A helical minibinder for a MarR family regulator

The target is a MarR family transcriptional regulator from Oscillospiraceae: MPCSQQINHFLTAIFQNILSVEEGFVHNALKDRRVTITEIHILDQIGPEGARRMGDVAESLGVTLPTLTASAERLCRKGLAVKARDGVDRRVVNISLTAAGKEVCRLHSEFHQRLVARVTQGLEPGDLPAFTRLLEQVNGFFEELAAEGGALLG

The starting design is a minibinder of 75 residues: MTTLERLKKLKAEAQELFDKRDKQLREEHQENLKKNPDDPQAKDEFFLSPMAKLTHPHSIFQLLLDVLIEQAEAQ

Computed backbone of the complex, before any changes:
């Protein structure tokens, strides 16, 4: 019993730390820009390297082009992205990050890197088999829930 | 199976679970748009918000597994 309670507390603490650290880290660094989690995800899919076609970004996100267009317009108004028609094919609209948009992506990546570094801090090679088995059990439980399609805890 | 083999299998299984959930969310979104075609919040907030909530934890988990795989390979 105490071991299962300790594991439950660790999982709960991980989710709480993800929420509170990400919120604080990204918000403190963004100054005057309010950026939602959804908008960060879109910026990540655009990526820091040059322009991408809007259609390609929509496909990467799994949304229709009209759905992405509405979100992209908000990002442009916030100064995080820029839309432009392609110089060769006028029917194509490209999107790229501004310097501010690239900074959001950098901060988001830094948050993930720091979180993983903290979680793995002090992990000894001899601990890997037990830690791996724990992760397998947690993932297996989520697989069972997903296979039930939300029928859940009958 | 070795620890390395278990970690690689876990990485693949976790990716498959994410992909299945992503597909499910996209299907649910299409059904909601069908029922509420004129609701702009349903278009944006419902679809992209659930996806963003899954993407961040998944990315962290995949990065964690990459670190553990590198540790196992060093042995």
């Amino acid at each position: 019993m105490p071991c299962s309670q300790q594991i439950n507390h660790f999982l709960t603490a991980i989710f709480q730390n993800i929420l509170s650290v990400e919120e604080g880290f990204v918000h403190n660094a963004l100054k005057d820009r309010r950026v939602t989690i959804t908008e960060i995800h879109i910026l990540d899919q655009i990526g820091p390297e040059g322009a991408r076609r809007m259609g390609d970004v929509a496909e990467s996100l799994g949304v229709t082009l009209p759905t992405l267009t509405a979100s992209a317009e908000r990002l442009c108004r916030k100064g995080l992205a820029v839309k432009a028609r392609d110089g060769v094919d006028r029917r194509v609209v490209n999107i790229s990050l501004t310097a501010a948009g690239k900074e959001v992506c950098r901060l988001h990546s830094e948050f993930h890197q720091r979180l993983v570094a903290r979680v793995t801090q002090g992990l000894e090679p001899g601990d890997l088999p037990a830690f791996t088995r724990l992760l397998e059990q947690v993932n297996g439980f989520f697989e069972e829930l997903a296979a039930e399609g939300g029928a859940l805890l009958g | 199976m070795t620890t390395l083999e278990r970690l690689k299998k876990l990485k693949a299984e976790a990716q498959e679970l994410f992909d299945k959930r992503d597909k499910q969310l996209r299907e649910e979104h299409q059904e909601n748009l069908k029922k509420n075609p004129d609701d702009p919040q349903a278009k944006d907030e419902f679809f992209l918000s659930p996806m963003a909530k899954l993407t961040h934890p998944h990315s962290i988990f995949q990065l964690l597994l990459d670190v553990l795989i590198e540790q196992a390979e060093a042995q």

The site is mostly helical. The binder's first helix lies along the target's L128 to E143 and reaches a loop at G62. Its second helix runs from that loop, past the target's I37 and H41, to the stretch from H108 to L135. Every structure and binding effect here, however plausible, is computed rather than measured.

Each mutant carries substitutions in the binder and is compared with the working design, the best one so far. We begin with R6Y, which is predicted to be strongly deleterious. The binder's R6 forms a salt bridge with the target's E136. Tyrosine has no positive charge to offer, which may be why no reliable binding pose emerges.

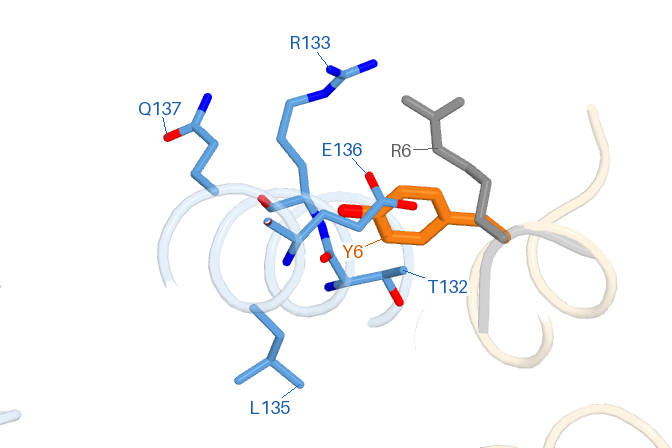
R6Y overlaid on the earlier pose near target T132 and E136, with the old side chain gray, the new one orange and target residues blue. Only one of the repeated predictions is pictured each time, with dashes for its possible hydrogen bonds; the text goes by what most predictions agree on, which may be fewer bonds.

A52G also scores far below the starting design. In the second helix, the alanine's methyl group rests against the target's I37. Glycine removes that group and tends to loosen helices, and either effect could explain why the model cannot place this mutant with confidence.

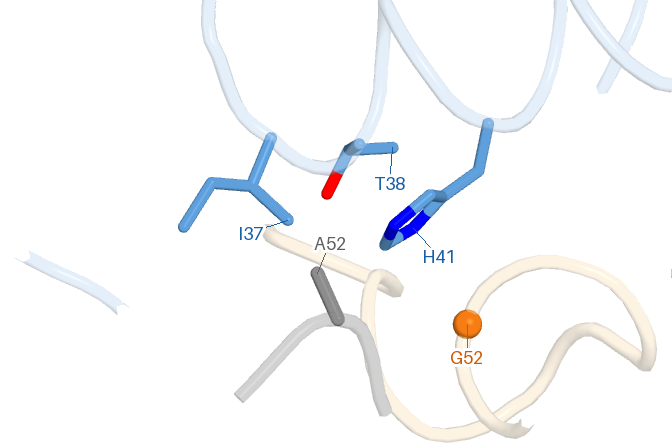
A52G beside target I37, T38 and H41.

F61Y is predicted to improve binding greatly, and it becomes the working design. The phenylalanine sits against the target's L135, whereas the tyrosine only grazes L135 and N139, so local contacts do not explain the gain. Elsewhere, the binder's D44 now meets target V63 and hydrogen bonds to T64, while binder L17 and R26 lose their contacts with target E143 and G62, respectively. The benefit may come from a shift in how the whole binder sits.

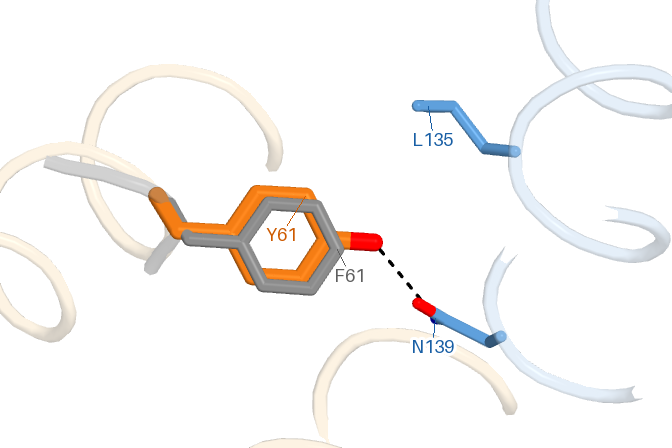
F61Y with target L135 and N139.

For L17K, the prediction is strongly deleterious. In the working design this first-helix leucine has no steady target contact, yet lysine leaves the pose uncertain. No lost contact accounts for that, though the leucine might help hold the binder's own fold together.

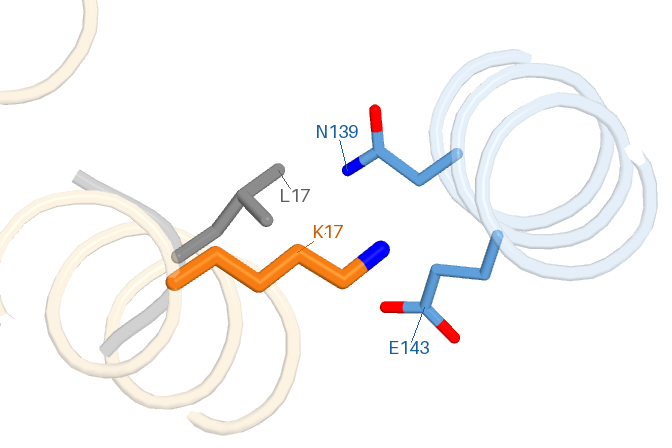
L17K laid onto the earlier pose, near target N139 and E143.

R6E scores far below the working design. The arginine now lies against the target's T132 as well as pairing with E136. Glutamate would set one negative charge against another, a likely reason that no dependable complex is found.

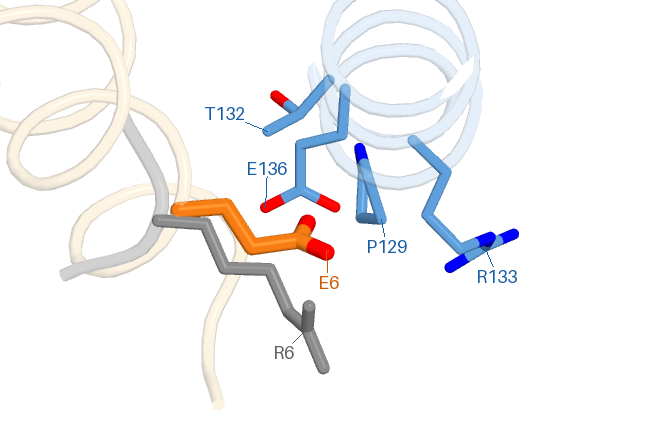
R6E overlaid on the earlier pose, by target T132 and E136.

Together, L63A and L65F are predicted to impair binding severely. The binder's L63 leans on target H112 and Q113, while its L65 just brushes target L135. Alanine gives up nonpolar surface and phenylalanine adds bulk, but we cannot tell which leaves the mutant without a credible pose.

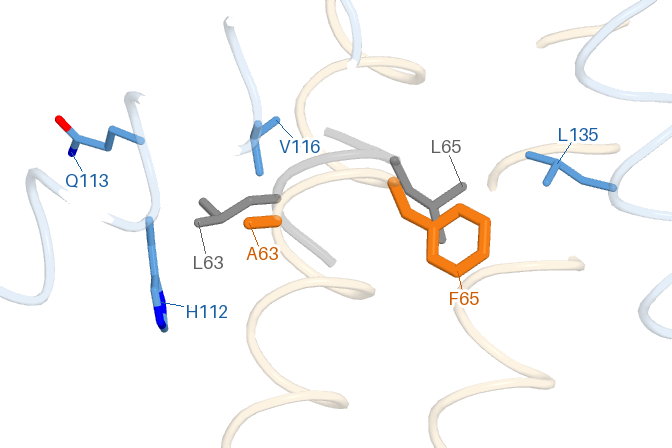
L63A and L65F with target H112, Q113, V116 and L135.

R26Y is predicted to be highly deleterious. From the first helix, the arginine donates hydrogen bonds to the backbone of target E59 and S60, while the tyrosine simply rests on G62. Backbone carbonyls near a helix end suit a long, positively charged donor, and a ring is probably a poor replacement.

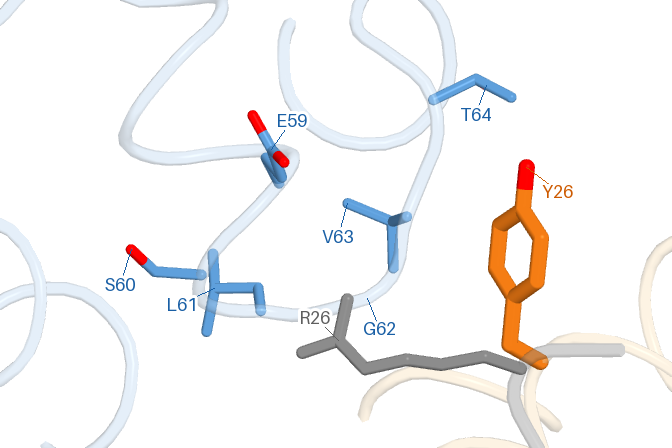
R26Y beside target E59, S60 and G62.

The double mutant L10A with K53N scores well below the working design, by a large margin. The binder's L10 fits among target L135, E136 and N139, whereas alanine keeps only a backbone hydrogen bond to N139. Its K53 lies on target L19, whereas asparagine scarcely reaches L19 and I37. Both side chains become shorter, so lost packing at either could be responsible.

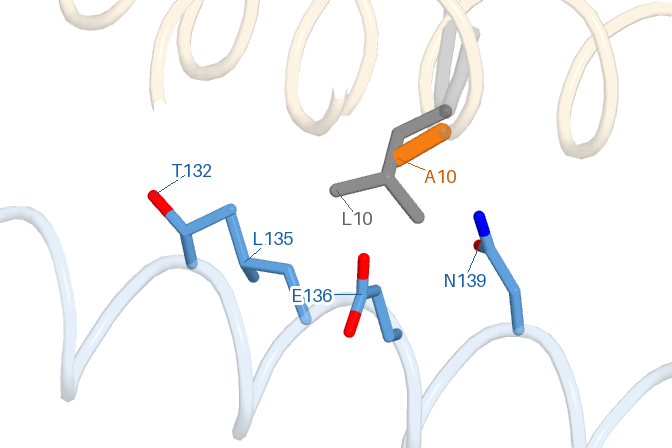
L10A with target L135, E136 and N139.

With L7Q, binding is predicted to be badly impaired. The leucine covers the target's T132, and with glutamine the model settles on no clear pose. A polar amide is presumably ill suited to this packing role.

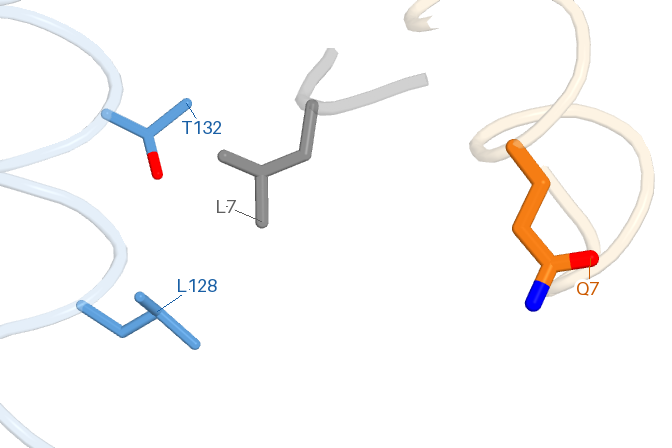
L7Q laid onto the earlier pose, near target L128 and T132.

R6D is predicted to be strongly deleterious as well. Aspartate is short and acidic, ill equipped to replace arginine against target T132 and E136, and the pose is again unresolved. Since neutral tyrosine fares as poorly as the acids, the common cause is probably loss of the arginine and its salt bridge rather than repulsion alone.

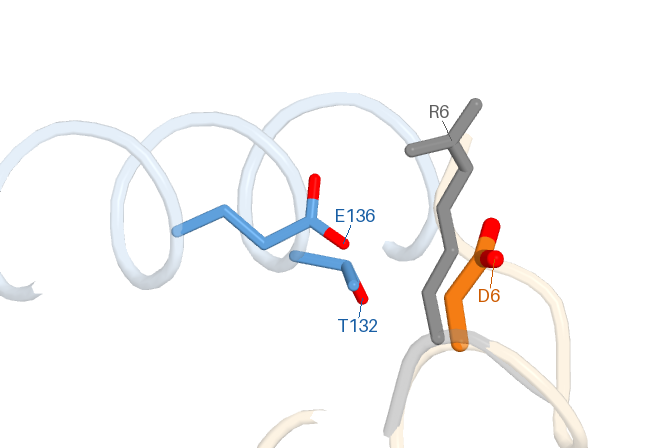
R6D overlaid on the earlier pose, with target T132 and E136.

R26I combined with L65I scores far below the working design and gives no trustworthy pose. Isoleucine at 26 cannot make the side-chain hydrogen bonds to the backbone of target E59 and S60, while the leucine replaced at 65 has only a faint contact with target L135. The result for R26Y makes position 26 the likelier cause, although L65I may contribute.

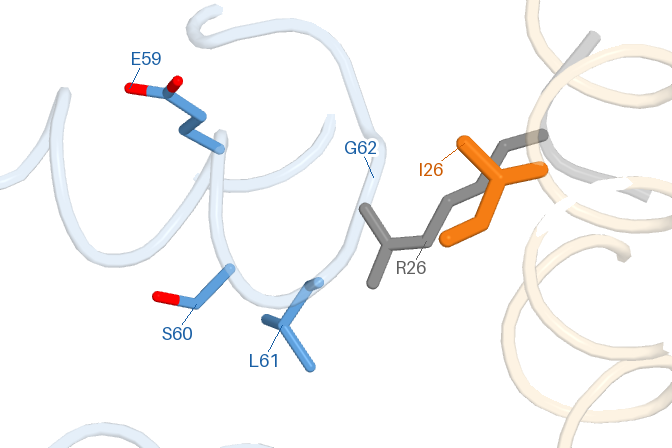
R26I beside target E59, S60 and G62.

F47Y is predicted to be deleterious. The phenylalanine lies on G62 in the target's loop, and tyrosine spreads across L61, G62 and V63, while binder H56 picks up target I40. These added contacts do not explain the decline, though burying a hydroxyl against a largely nonpolar surface could be costly.

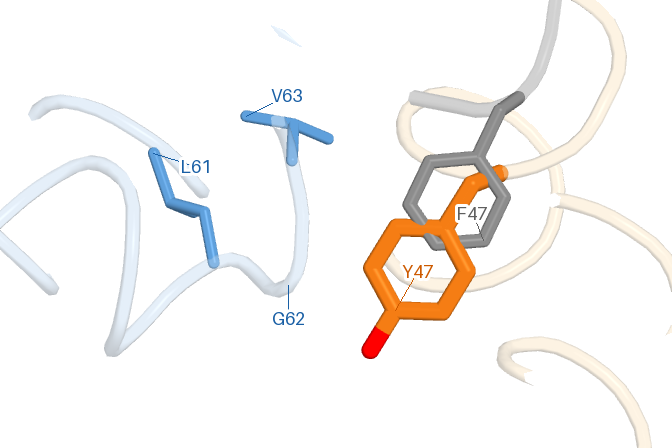
F47Y against target L61, G62 and V63.

H56D scores far below the working design. The histidine, in the second helix, nestles against the target's E22 and H108. Aspartate removes the ring and brings a negative charge toward E22, which may be why this mutant cannot be docked convincingly.

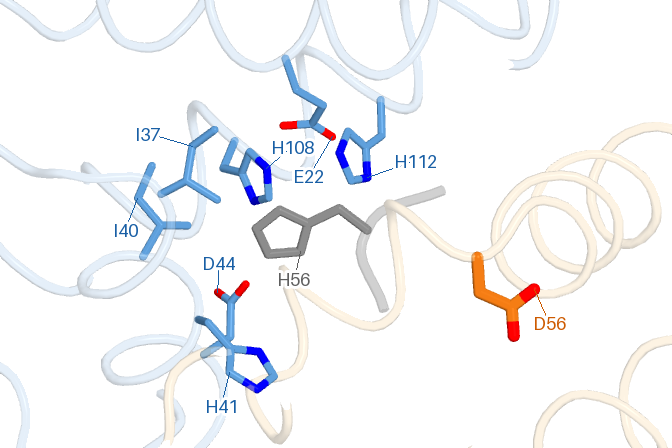
H56D laid onto the earlier pose, among target E22, H108 and H112.

P50Q is predicted to be beneficial, and it joins F61Y in the working design. Neither proline nor glutamine holds a steady target contact here. Nearby, however, binder M51 and H56 come to rest on target H41, and H56 hydrogen bonds to the backbone of target I37. In exchange, binder R26 loses its bond to target E59, and binder L48 leaves target T38. Removing a rigid proline may let the second helix seat itself differently.

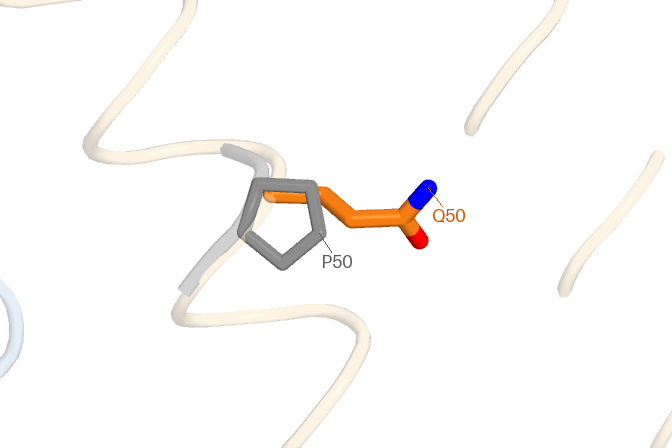
Close-up of P50Q, with no target residue near enough to be drawn.

D44N is predicted to impair binding. The binder's aspartate hydrogen bonds to target T67 and to both the side chain and backbone of T64. Asparagine keeps the bond to T67 and the packing on V63 and T67, but loses both bonds to T64. Contacts also shift elsewhere, but the simplest reading is that the threonine's hydroxyl and backbone prefer a charged acceptor.

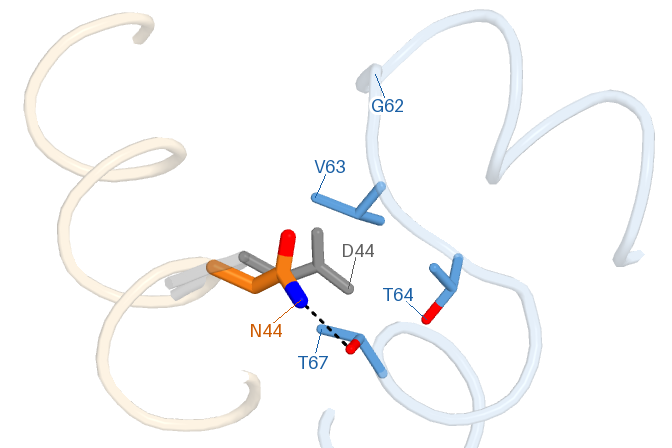
D44N with target V63, T64 and T67.

H56D together with P57A scores above the working design, and both substitutions are carried forward. The histidine's contacts with target E22, I37, H41 and H108 give way to hydrogen bonds from aspartate to H108 and H112, despite the like charge of nearby E22. The proline lies on target F15, I18 and L19, while alanine makes no steady contact. Binder Q30 and L48 also gain contacts with target G62 and T38, respectively, while binder M51 and L68 each lose one.

Recall that H56D alone scores poorly on the earlier background. Perhaps a less constrained backbone lets aspartate reach the histidines, but P57A is never tested alone and P50Q is now present, so neither substitution can take the credit.

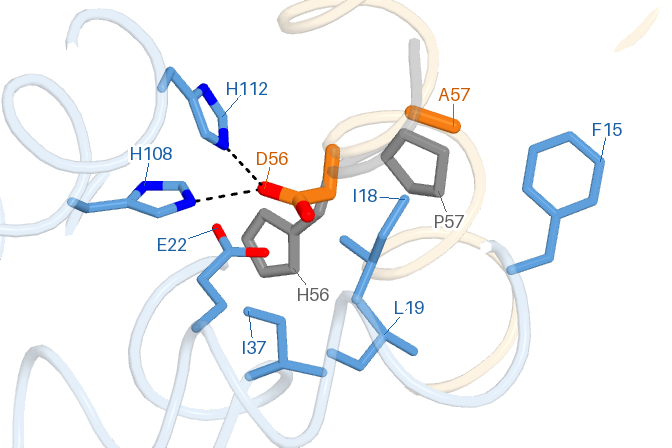
H56D and P57A among target F15, I18, L19, E22, H108 and H112.

S59T is predicted to be neutral and is not kept. Serine only skims the target's H112, whereas threonine sits against it, apparently adding too little to matter.

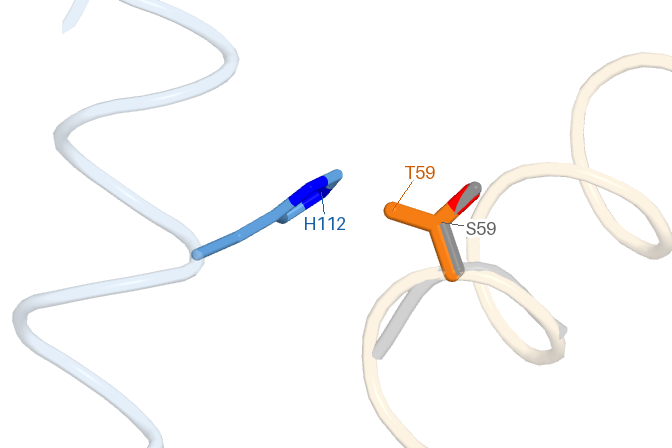
S59T beside target H112.

The best design overall carries P50Q, H56D, P57A and F61Y, scores far above the start, and has a confidently predicted interface. Its sequence is: MTTLERLKKLKAEAQELFDKRDKQLREEHQENLKKNPDDPQAKDEFFLSQMAKLTDAHSIYQLLLDVLIEQAEAQ

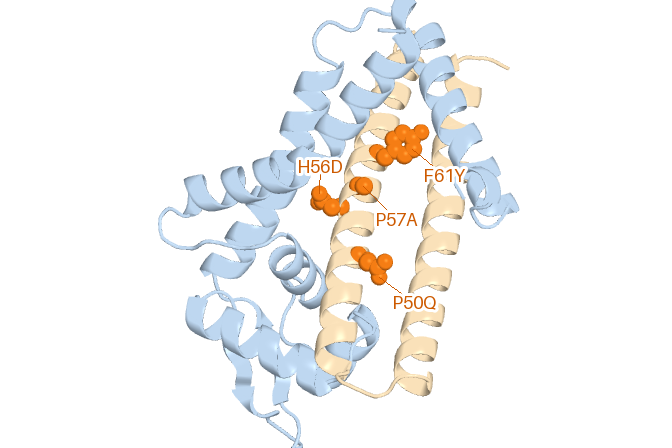
The final complex, with the target pale blue, the binder pale orange and the side chains that differ from the start as orange spheres.

So what does this target want? On the binder's first helix, the predictions favor arginine at 6 for target E136, leucine at 7 over target T132, and arginine at 26 for the backbone around target S60. They also favor keeping L17 and, less certainly, L10.

On the second helix, they favor aspartate at 44 for target T64 and T67, phenylalanine at 47 against the loop, alanine at 52 against target I37, and tyrosine at 61. Binder I60, L63, L64, V67 and L68 form a nonpolar face over the target's helical surface from H112 to F131, though none is tested alone. Glutamine is preferred to proline at 50, and aspartate at 56, facing target H108 and H112, is favored only in the company of A57 and Q50.

The predictions argue against giving up either arginine, putting polar residues at 7 or 17, placing glycine at 52, adding a hydroxyl at 47 or neutralizing D44. They also caution against judging a substitution by its own contacts, since its effect may depend on its neighbors and on how the whole binder settles.